# A nanobody against a putative quinol monooxygenase

Our target is a putative quinol monooxygenase from Actinomycetota.

Target sequence: MTFICSARWTTTPDARDRVLDALMSLAAASRQEPGNLAYVVHVSDEDPGVLQIFENYVDEAAFDAHVASEHFQRWAVREAIPLLVTRERAFSRSVDAV

Starting nanobody, numbered sequentially along the chain: QVQLVESGGGLVQAGGSLRLSCAASGSSLSNKGIGWYRQAPGKQRELVAAILSNNSTKYADSVKGRFTLSRDNAKNTVYLQMNSLKPEDTAVYYCNVLNSLDYWGQGTQVTVSS

Structure prediction before any mutation:
Amino acid sequence: MTFICSARWTTTPDARDRVLDALMSLAAASRQEPGNLAYVVHVSDEDPGVLQIFENYVDEAAFDAHVASEHFQRWAVREAIPLLVTRERAFSRSVDAV
Amino acid sequence: QVQLVESGGGLVQAGGSLRLSCAASGSSLSNKGIGWYRQAPGKQRELVAAILSNNSTKYADSVKGRFTLSRDNAKNTVYLQMNSLKPEDTAVYYCNVLNSLDYWGQGTQVTVSS
């Protein structure tokens, strides 16, 4: 089983591009984490201001390491998150093991 | 929801030590990643130390070698041992679960006088 985070970042029109720029930097660094299996940024078809992230990690400790990382602190905590209207996360485990 | 209560703050002279506690009610902290954050007046809250769900630890460079995390599962508590305290460590300290929906408690004030 792997550890999955599904994140939903709601932006304003004014902040969307700044958030997306930070998120691209975050995604690039996150994909280099030893425990990251996938980091996919996608945009809601229903609302282009809603940015979504599918994250897959080898285990929960790998996700913890992601949250504690310098790139998460820089790009998520200091840059992007303060600009969000809302931030939601849902955690799950894969049922389709390798 | 996990409810976390920070305690152990106080006034201490530079070079002194304090031990902060992050106690949980409502669910177990065993198997959970816990972060300690601090916020000084006029500054953003910053992560200073984390104990991961596998019990490995990470520290900010500014506290490395001075701060030590530990977990006591029997007491459902995570501790932050702070040694060689500096005036720059003055802040309100908070703990939180790394992988859950976050809200912040009251925190515990640490004041380091020169």

Every structure and every effect on binding here is a computer prediction, and none has been measured.

## Design 1: N99G

We begin in the nanobody's CDR3, where Asn99 hydrogen-bonds to the target's Glu60 and rests against its Phe63 and Phe91. We change it to glycine.

Predicted binding is improved, and this becomes our reference. The side-chain contacts are gone, but the backbone now hydrogen-bonds to the target's Arg87 and Arg89. Glycine's flexibility may help the loop reach them.

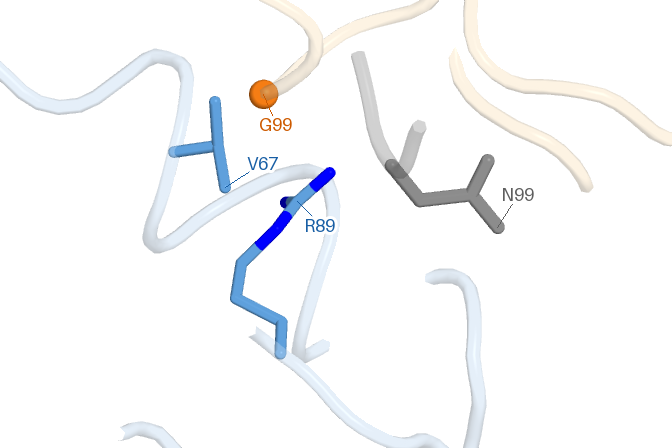
N99G near target Val67 and Arg89, with the old binder laid onto the new pose; old side chains are gray, new ones orange and target residues blue. The close-ups each come from a single predicted structure, whose polar contacts are dashed; the description keeps to bonds found in a majority of the models.

## Design 2: G33N, N54Y, G99S

In CDR1, Gly33 grazes the target's Asp64, and in CDR2, Asn54 lies against its Ala61. We enlarge both, and also turn Gly99, with its backbone bonds to the target's arginines, into serine.

Predicted binding is sharply reduced, so we keep the reference. No reliable complex emerges. Crowding is plausible, but we cannot say which change is responsible.

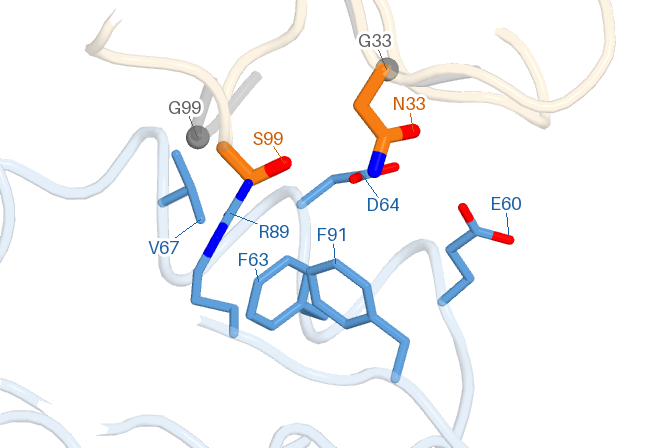
G99S and G33N laid onto the earlier pose, with target Glu60, Phe63, Asp64, Val67, Arg89 and Phe91.

## Design 3: L52F, G99D

Leu52, in CDR2, sits against the target's Asp64 and Ala65. We make it phenylalanine, while Gly99, bonded to the target only through its backbone, becomes aspartate.

The pair is computed to be favorable, giving us a new reference. Phe52 keeps the leucine's contacts and extends to the target's Ala68, whose backbone now also hydrogen-bonds to the nanobody's Lys58. Asp99 retains the backbone bonds, forms salt bridges with target Arg87 and Arg89, and leans on Phe63 and Arg89. Broader coverage of the helix and complementary charge could both help, though we cannot divide the credit.

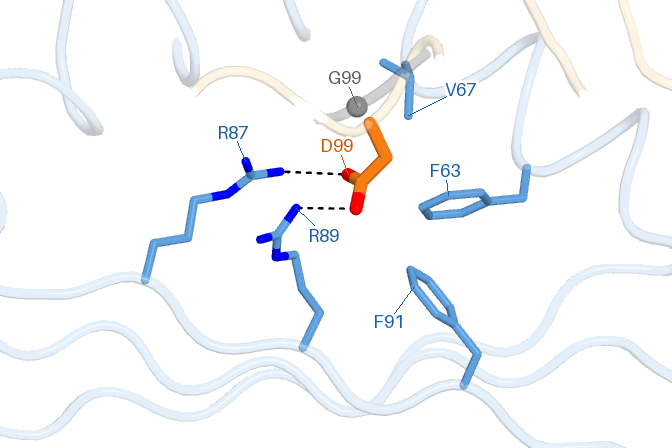
G99D with target Phe63, Val67, Arg87, Arg89 and Phe91.

## Design 4: K32R, L98I, S100Q

Neither Lys32 in CDR1 nor Ser100 in CDR3 has a lasting contact with the target in the reference. They become arginine and glutamine. Leu98, which rests on the target's Asp64 and Val67, becomes isoleucine.

Predicted binding is improved, and we carry all three forward. Arg32 stays clear of the target, Ile98 has the same partners as leucine, and Gln100 just brushes target Arg89. The nanobody's Asp99 gains contact with target Phe91 but loses its salt bridge to Arg87 and its packing against Arg89. These small shifts do not clearly explain the gain.

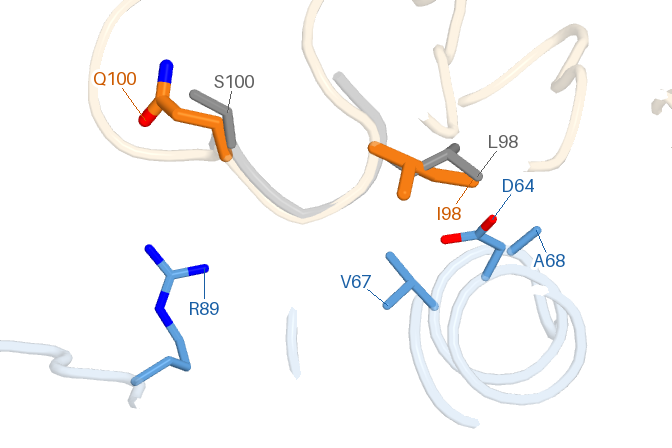
L98I and S100Q with target Asp64, Val67, Ala68 and Arg89.

## Design 5: S53T, K58P, L101V

Look at Ser53 in CDR2. It touches the target's Glu60 and hydrogen-bonds to the Ala61 backbone and to Asp64. We make it threonine. Lys58, which lies along target Ala68 and bonds to its backbone, becomes proline. In CDR3, Leu101, against target Phe72, becomes valine.

This combination is computed to be strongly unfavorable, and we set it aside. The nanobody shifts position. Thr53 holds no stable contact, Pro58 only skims target Arg78, and Val101 skims Ile81 and Arg87. The nanobody's Phe52 and framework Leu47 both leave target Ala68, and Leu47 also leaves Gln73. Disturbing several anchors together probably loosens the hold on the helices.

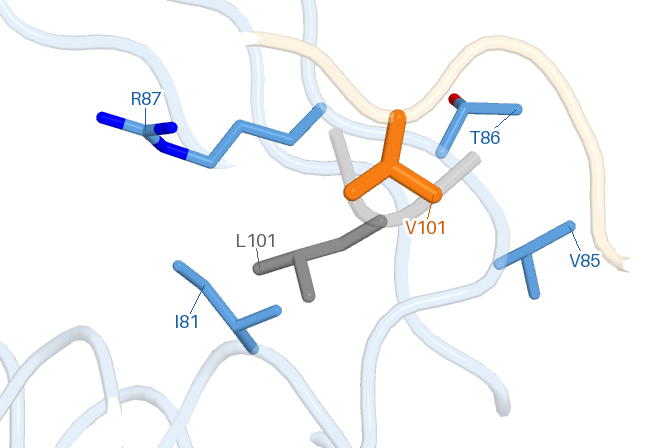
L101V with target Ile81, Val85, Thr86 and Arg87, the old binder laid onto the new pose.

## Design 6: N55G

What about Asn55, a CDR2 residue with no persistent target contact? We replace it with glycine.

Predicted binding is essentially unchanged, and the reference stays. Glycine makes no steady contact either, so this side chain seems to contribute little.

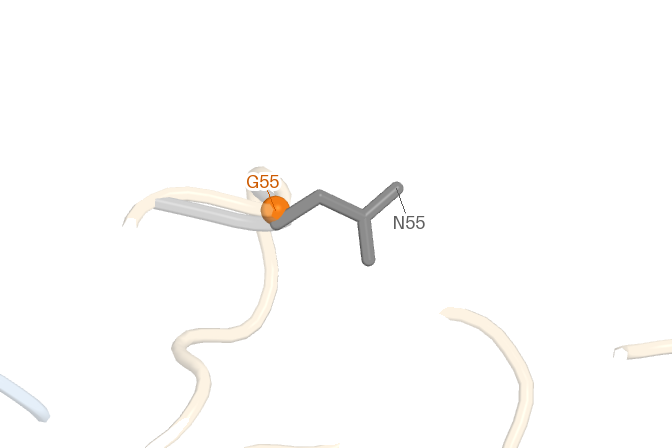
N55G, with no target residue close enough to be drawn.

## Design 7: F52K

We return to Phe52, whose ring covers the target's Asp64, Ala65 and Ala68, and try lysine.

Predicted binding is greatly reduced, and we keep phenylalanine. The model cannot place this nanobody with confidence. You might expect lysine to pair with the target's aspartate, but the neighboring alanines offer a nonpolar surface, which probably suits leucine or phenylalanine better than a flexible, charged chain.

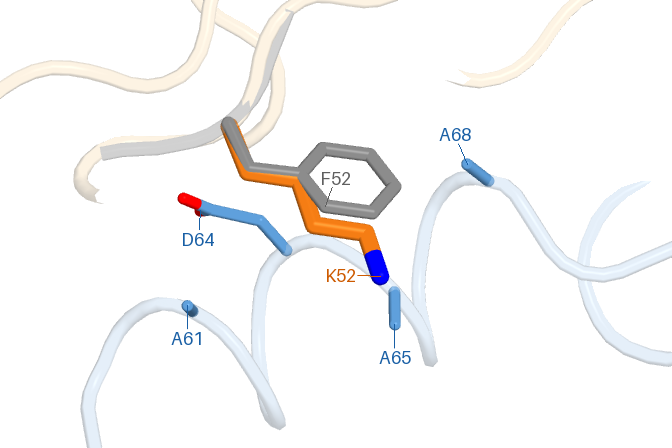
F52K laid onto the earlier pose, with target Ala61, Asp64, Ala65 and Ala68.

## Design 8: F52L, S53G, L101S

Here we shrink three side chains. Phe52, on the target's helix, goes back to leucine. Ser53, bonded to target Ala61 and Asp64, becomes glycine. Leu101, against target Phe72, becomes serine.

The result is computed to be highly unfavorable, and the reference stands. There is no trustworthy pose to inspect. Since Leu52 was accommodated earlier, suspicion falls more on losing the hydroxyl at 53 or the hydrophobic side chain at 101.

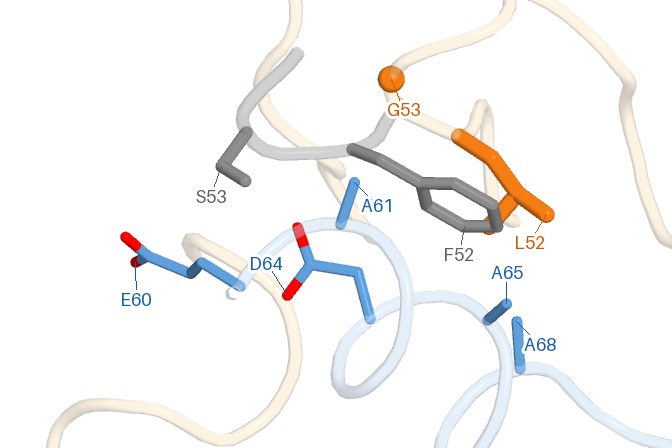
F52L and S53G with target Glu60, Ala61, Asp64, Ala65 and Ala68.

## Design 9: A50V, N54L, I98V

Ala50, in CDR2, lightly touches the target's Ala68 and becomes valine. Asn54, against target Ala61, becomes leucine. Ile98, on target Asp64 and Val67, is shortened to valine.

Predicted binding is much reduced, so none is kept. The binding mode is left uncertain. Added bulk in CDR2 or thinner packing at 98 could be the cause, and this design does not separate them.

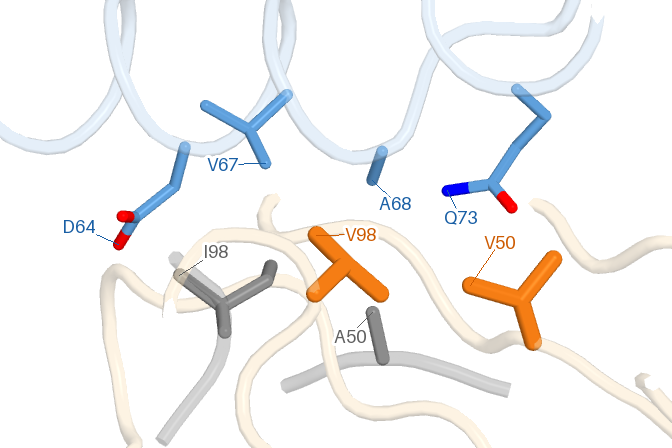
I98V and A50V with target Asp64, Val67, Ala68 and Gln73.

## Design 10: N31H, S53L, D99N

Asn31, in CDR1 and just within reach of the target's Glu60, becomes histidine. Ser53, the partner of target Asp64, becomes leucine. Asp99, salt-bridged to target Arg89, returns to asparagine.

Together they are computed to be very unfavorable, and we stay with the reference. No convincing complex is found. Leucine cannot supply serine's side-chain hydrogen bonds, and asparagine cannot form the salt bridge. Our starting nanobody did dock with Asn99, which makes position 53 the likelier problem.

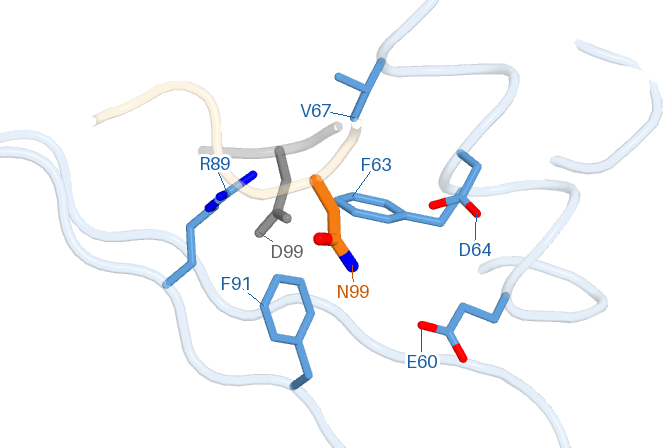
D99N with target Glu60, Phe63, Asp64, Val67, Arg89 and Phe91.

## Design 11: G33S, K58R

Next we give Gly33, at the edge of the target's Asp64, a serine side chain. Lys58, bonded to the backbone of target Ala68, becomes arginine.

Predicted binding is severely reduced, and we drop both changes. The model settles on no dependable arrangement. Position 33 may lack room even for serine, or arginine's broader tip may not fit where lysine does.

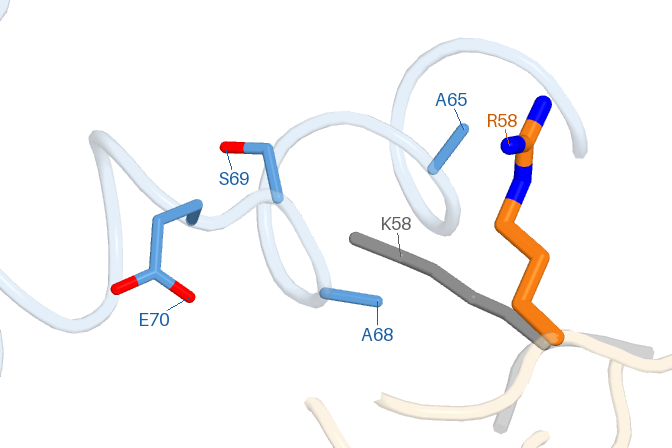
K58R with target Ala65, Ala68, Ser69 and Glu70.

## Design 12: A50I

Now we change Ala50 alone, from a methyl group grazing the target's Ala68 to isoleucine.

The change is computed to be strongly unfavorable, so alanine stays. We get no credible pose. A light contact need not mean spare room: a branched side chain here may push the target's helix away, which could also account for design 9.

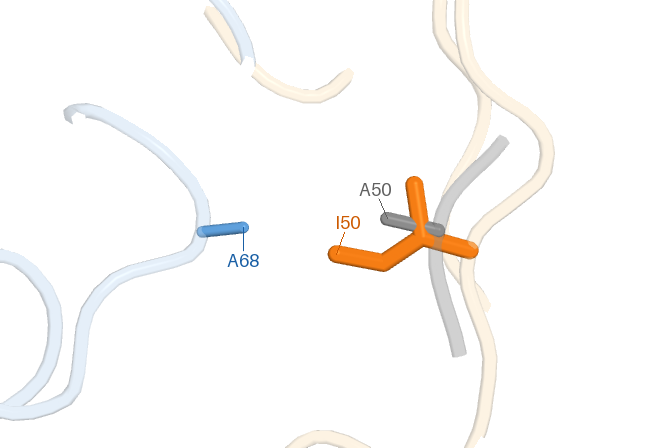
A50I with target Ala68.

## Design 13: S53E, N54S, I98A

Ser53, which sits by the target's acidic Glu60 and Asp64, becomes glutamate. Asn54, on target Ala61, becomes serine, and Ile98, on target Asp64 and Val67, becomes alanine.

Predicted binding is far below the reference's, and we move on without these changes. The placement is unreliable, so we can only infer why. Glutamate would bring negative charge to an acidic patch, while alanine would give up much of the packing at 98.

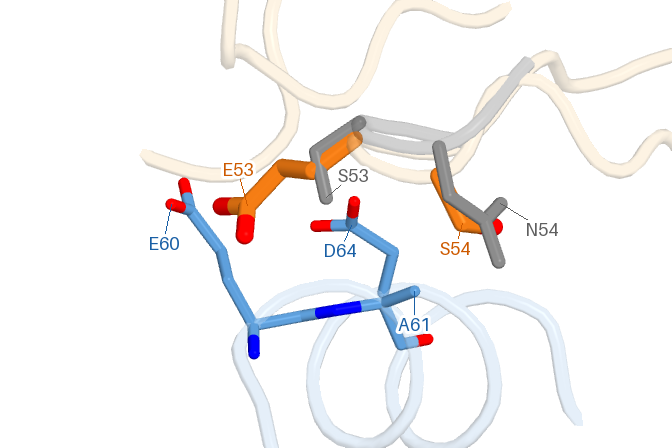
S53E and N54S laid onto the earlier pose, with target Glu60, Ala61 and Asp64.

## Design 14: G33R

Gly33 only just meets the target's Asp64. What happens with a positively charged arginine there?

Predicted binding is drastically reduced, and we retain glycine. No well-defined complex appears. The charge looks complementary, but the side chain may be too large, or the loop may need a backbone shape that glycine allows.

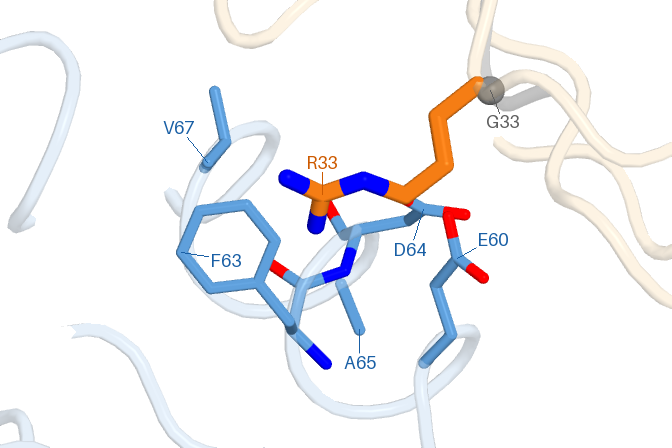
G33R laid onto the earlier pose, with target Glu60, Phe63, Asp64, Ala65 and Val67.

## Design 15: I98F

We exchange Ile98, resting on the target's Asp64 and Val67, for phenylalanine.

This is computed to be unfavorable, so isoleucine remains. Phe98 keeps those contacts, reaches target Ala68 and adds a backbone hydrogen bond to Arg89. But watch its neighbors. The nanobody's Lys58 stops packing against target Ala68. Its Asp99 loses contact with target Phe63 and the backbone bond to Arg87, and comes close to the like-charged Glu60. The ring apparently costs its neighbors more than it adds.

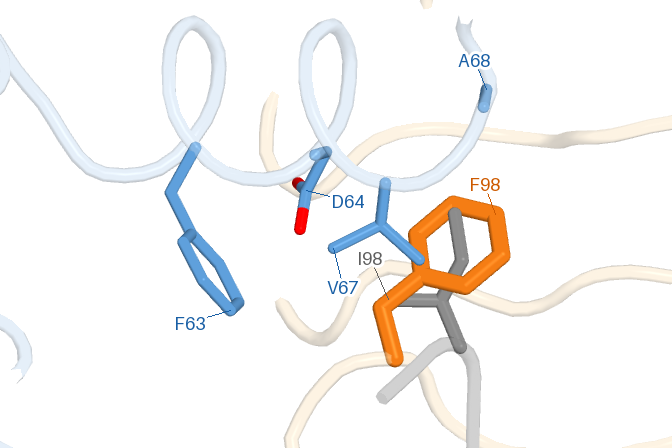
I98F with target Phe63, Asp64, Val67 and Ala68.

## Design 16: G33N

We take Gly33, beside the target's Asp64, to asparagine, this time with no accompanying change.

Predicted binding is heavily reduced, and the reference holds. Again the model finds no secure placement. This change alone may have been enough to spoil design 2. Asparagine, serine and arginine here all come with a lost pose, which points to a need for glycine's small size or flexibility.

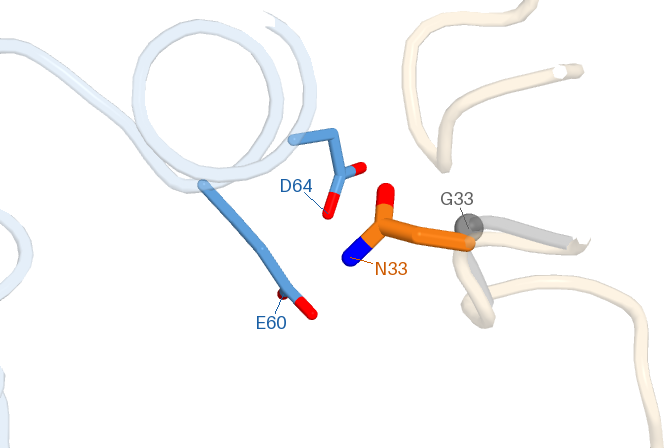
G33N laid onto the earlier pose, with target Glu60 and Asp64.

## What this target wants

Our best nanobody is design 4, which differs from the start by K32R, L52F, L98I, N99D and S100Q. Its predicted binding is greatly improved, and its interface is modelled with confidence.

Final sequence: QVQLVESGGGLVQAGGSLRLSCAASGSSLSNRGIGWYRQAPGKQRELVAAIFSNNSTKYADSVKGRFTLSRDNAKNTVYLQMNSLKPEDTAVYYCNVIDQLDYWGQGTQVTVSS

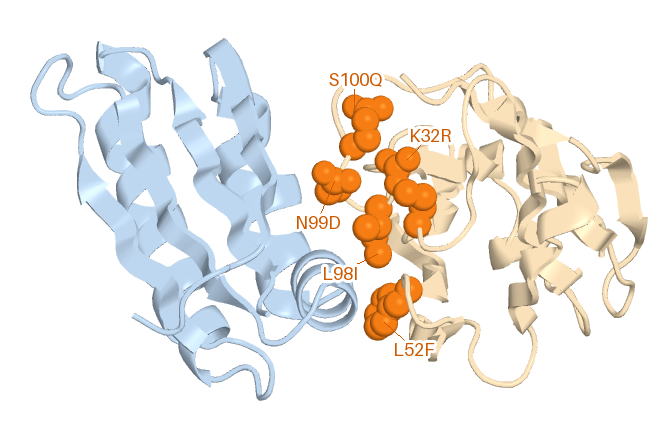
The whole final complex, with the target pale blue, the binder pale orange and side chains that differ from the start as orange spheres.

Along the target's helical face, the predictions favor hydrophobic cover. The nanobody's Phe52 spans target Asp64, Ala65 and Ala68, and a medium-sized aliphatic residue at 98 sits on Asp64 and Val67. Nanobody Leu47 meets target Ala68 and Gln73, and Leu101 meets Phe72.

For polar contacts, they favor a small hydrogen-bonding serine at nanobody position 53, facing target Ala61 and Asp64, with Asn54 against Ala61 and Lys58 reaching the Ala68 backbone. At 99 they favor aspartate, which lies against target Phe63 and Phe91, bonds through its backbone to Arg87 and Arg89, and pairs with the charge of Arg89. Most of these preferences rest on combined changes, so hold them loosely.

The clearest warnings come from single changes. The predictions favor keeping the nanobody's Gly33 and Ala50 small, avoiding lysine at 52, and avoiding a phenylalanine ring at 98.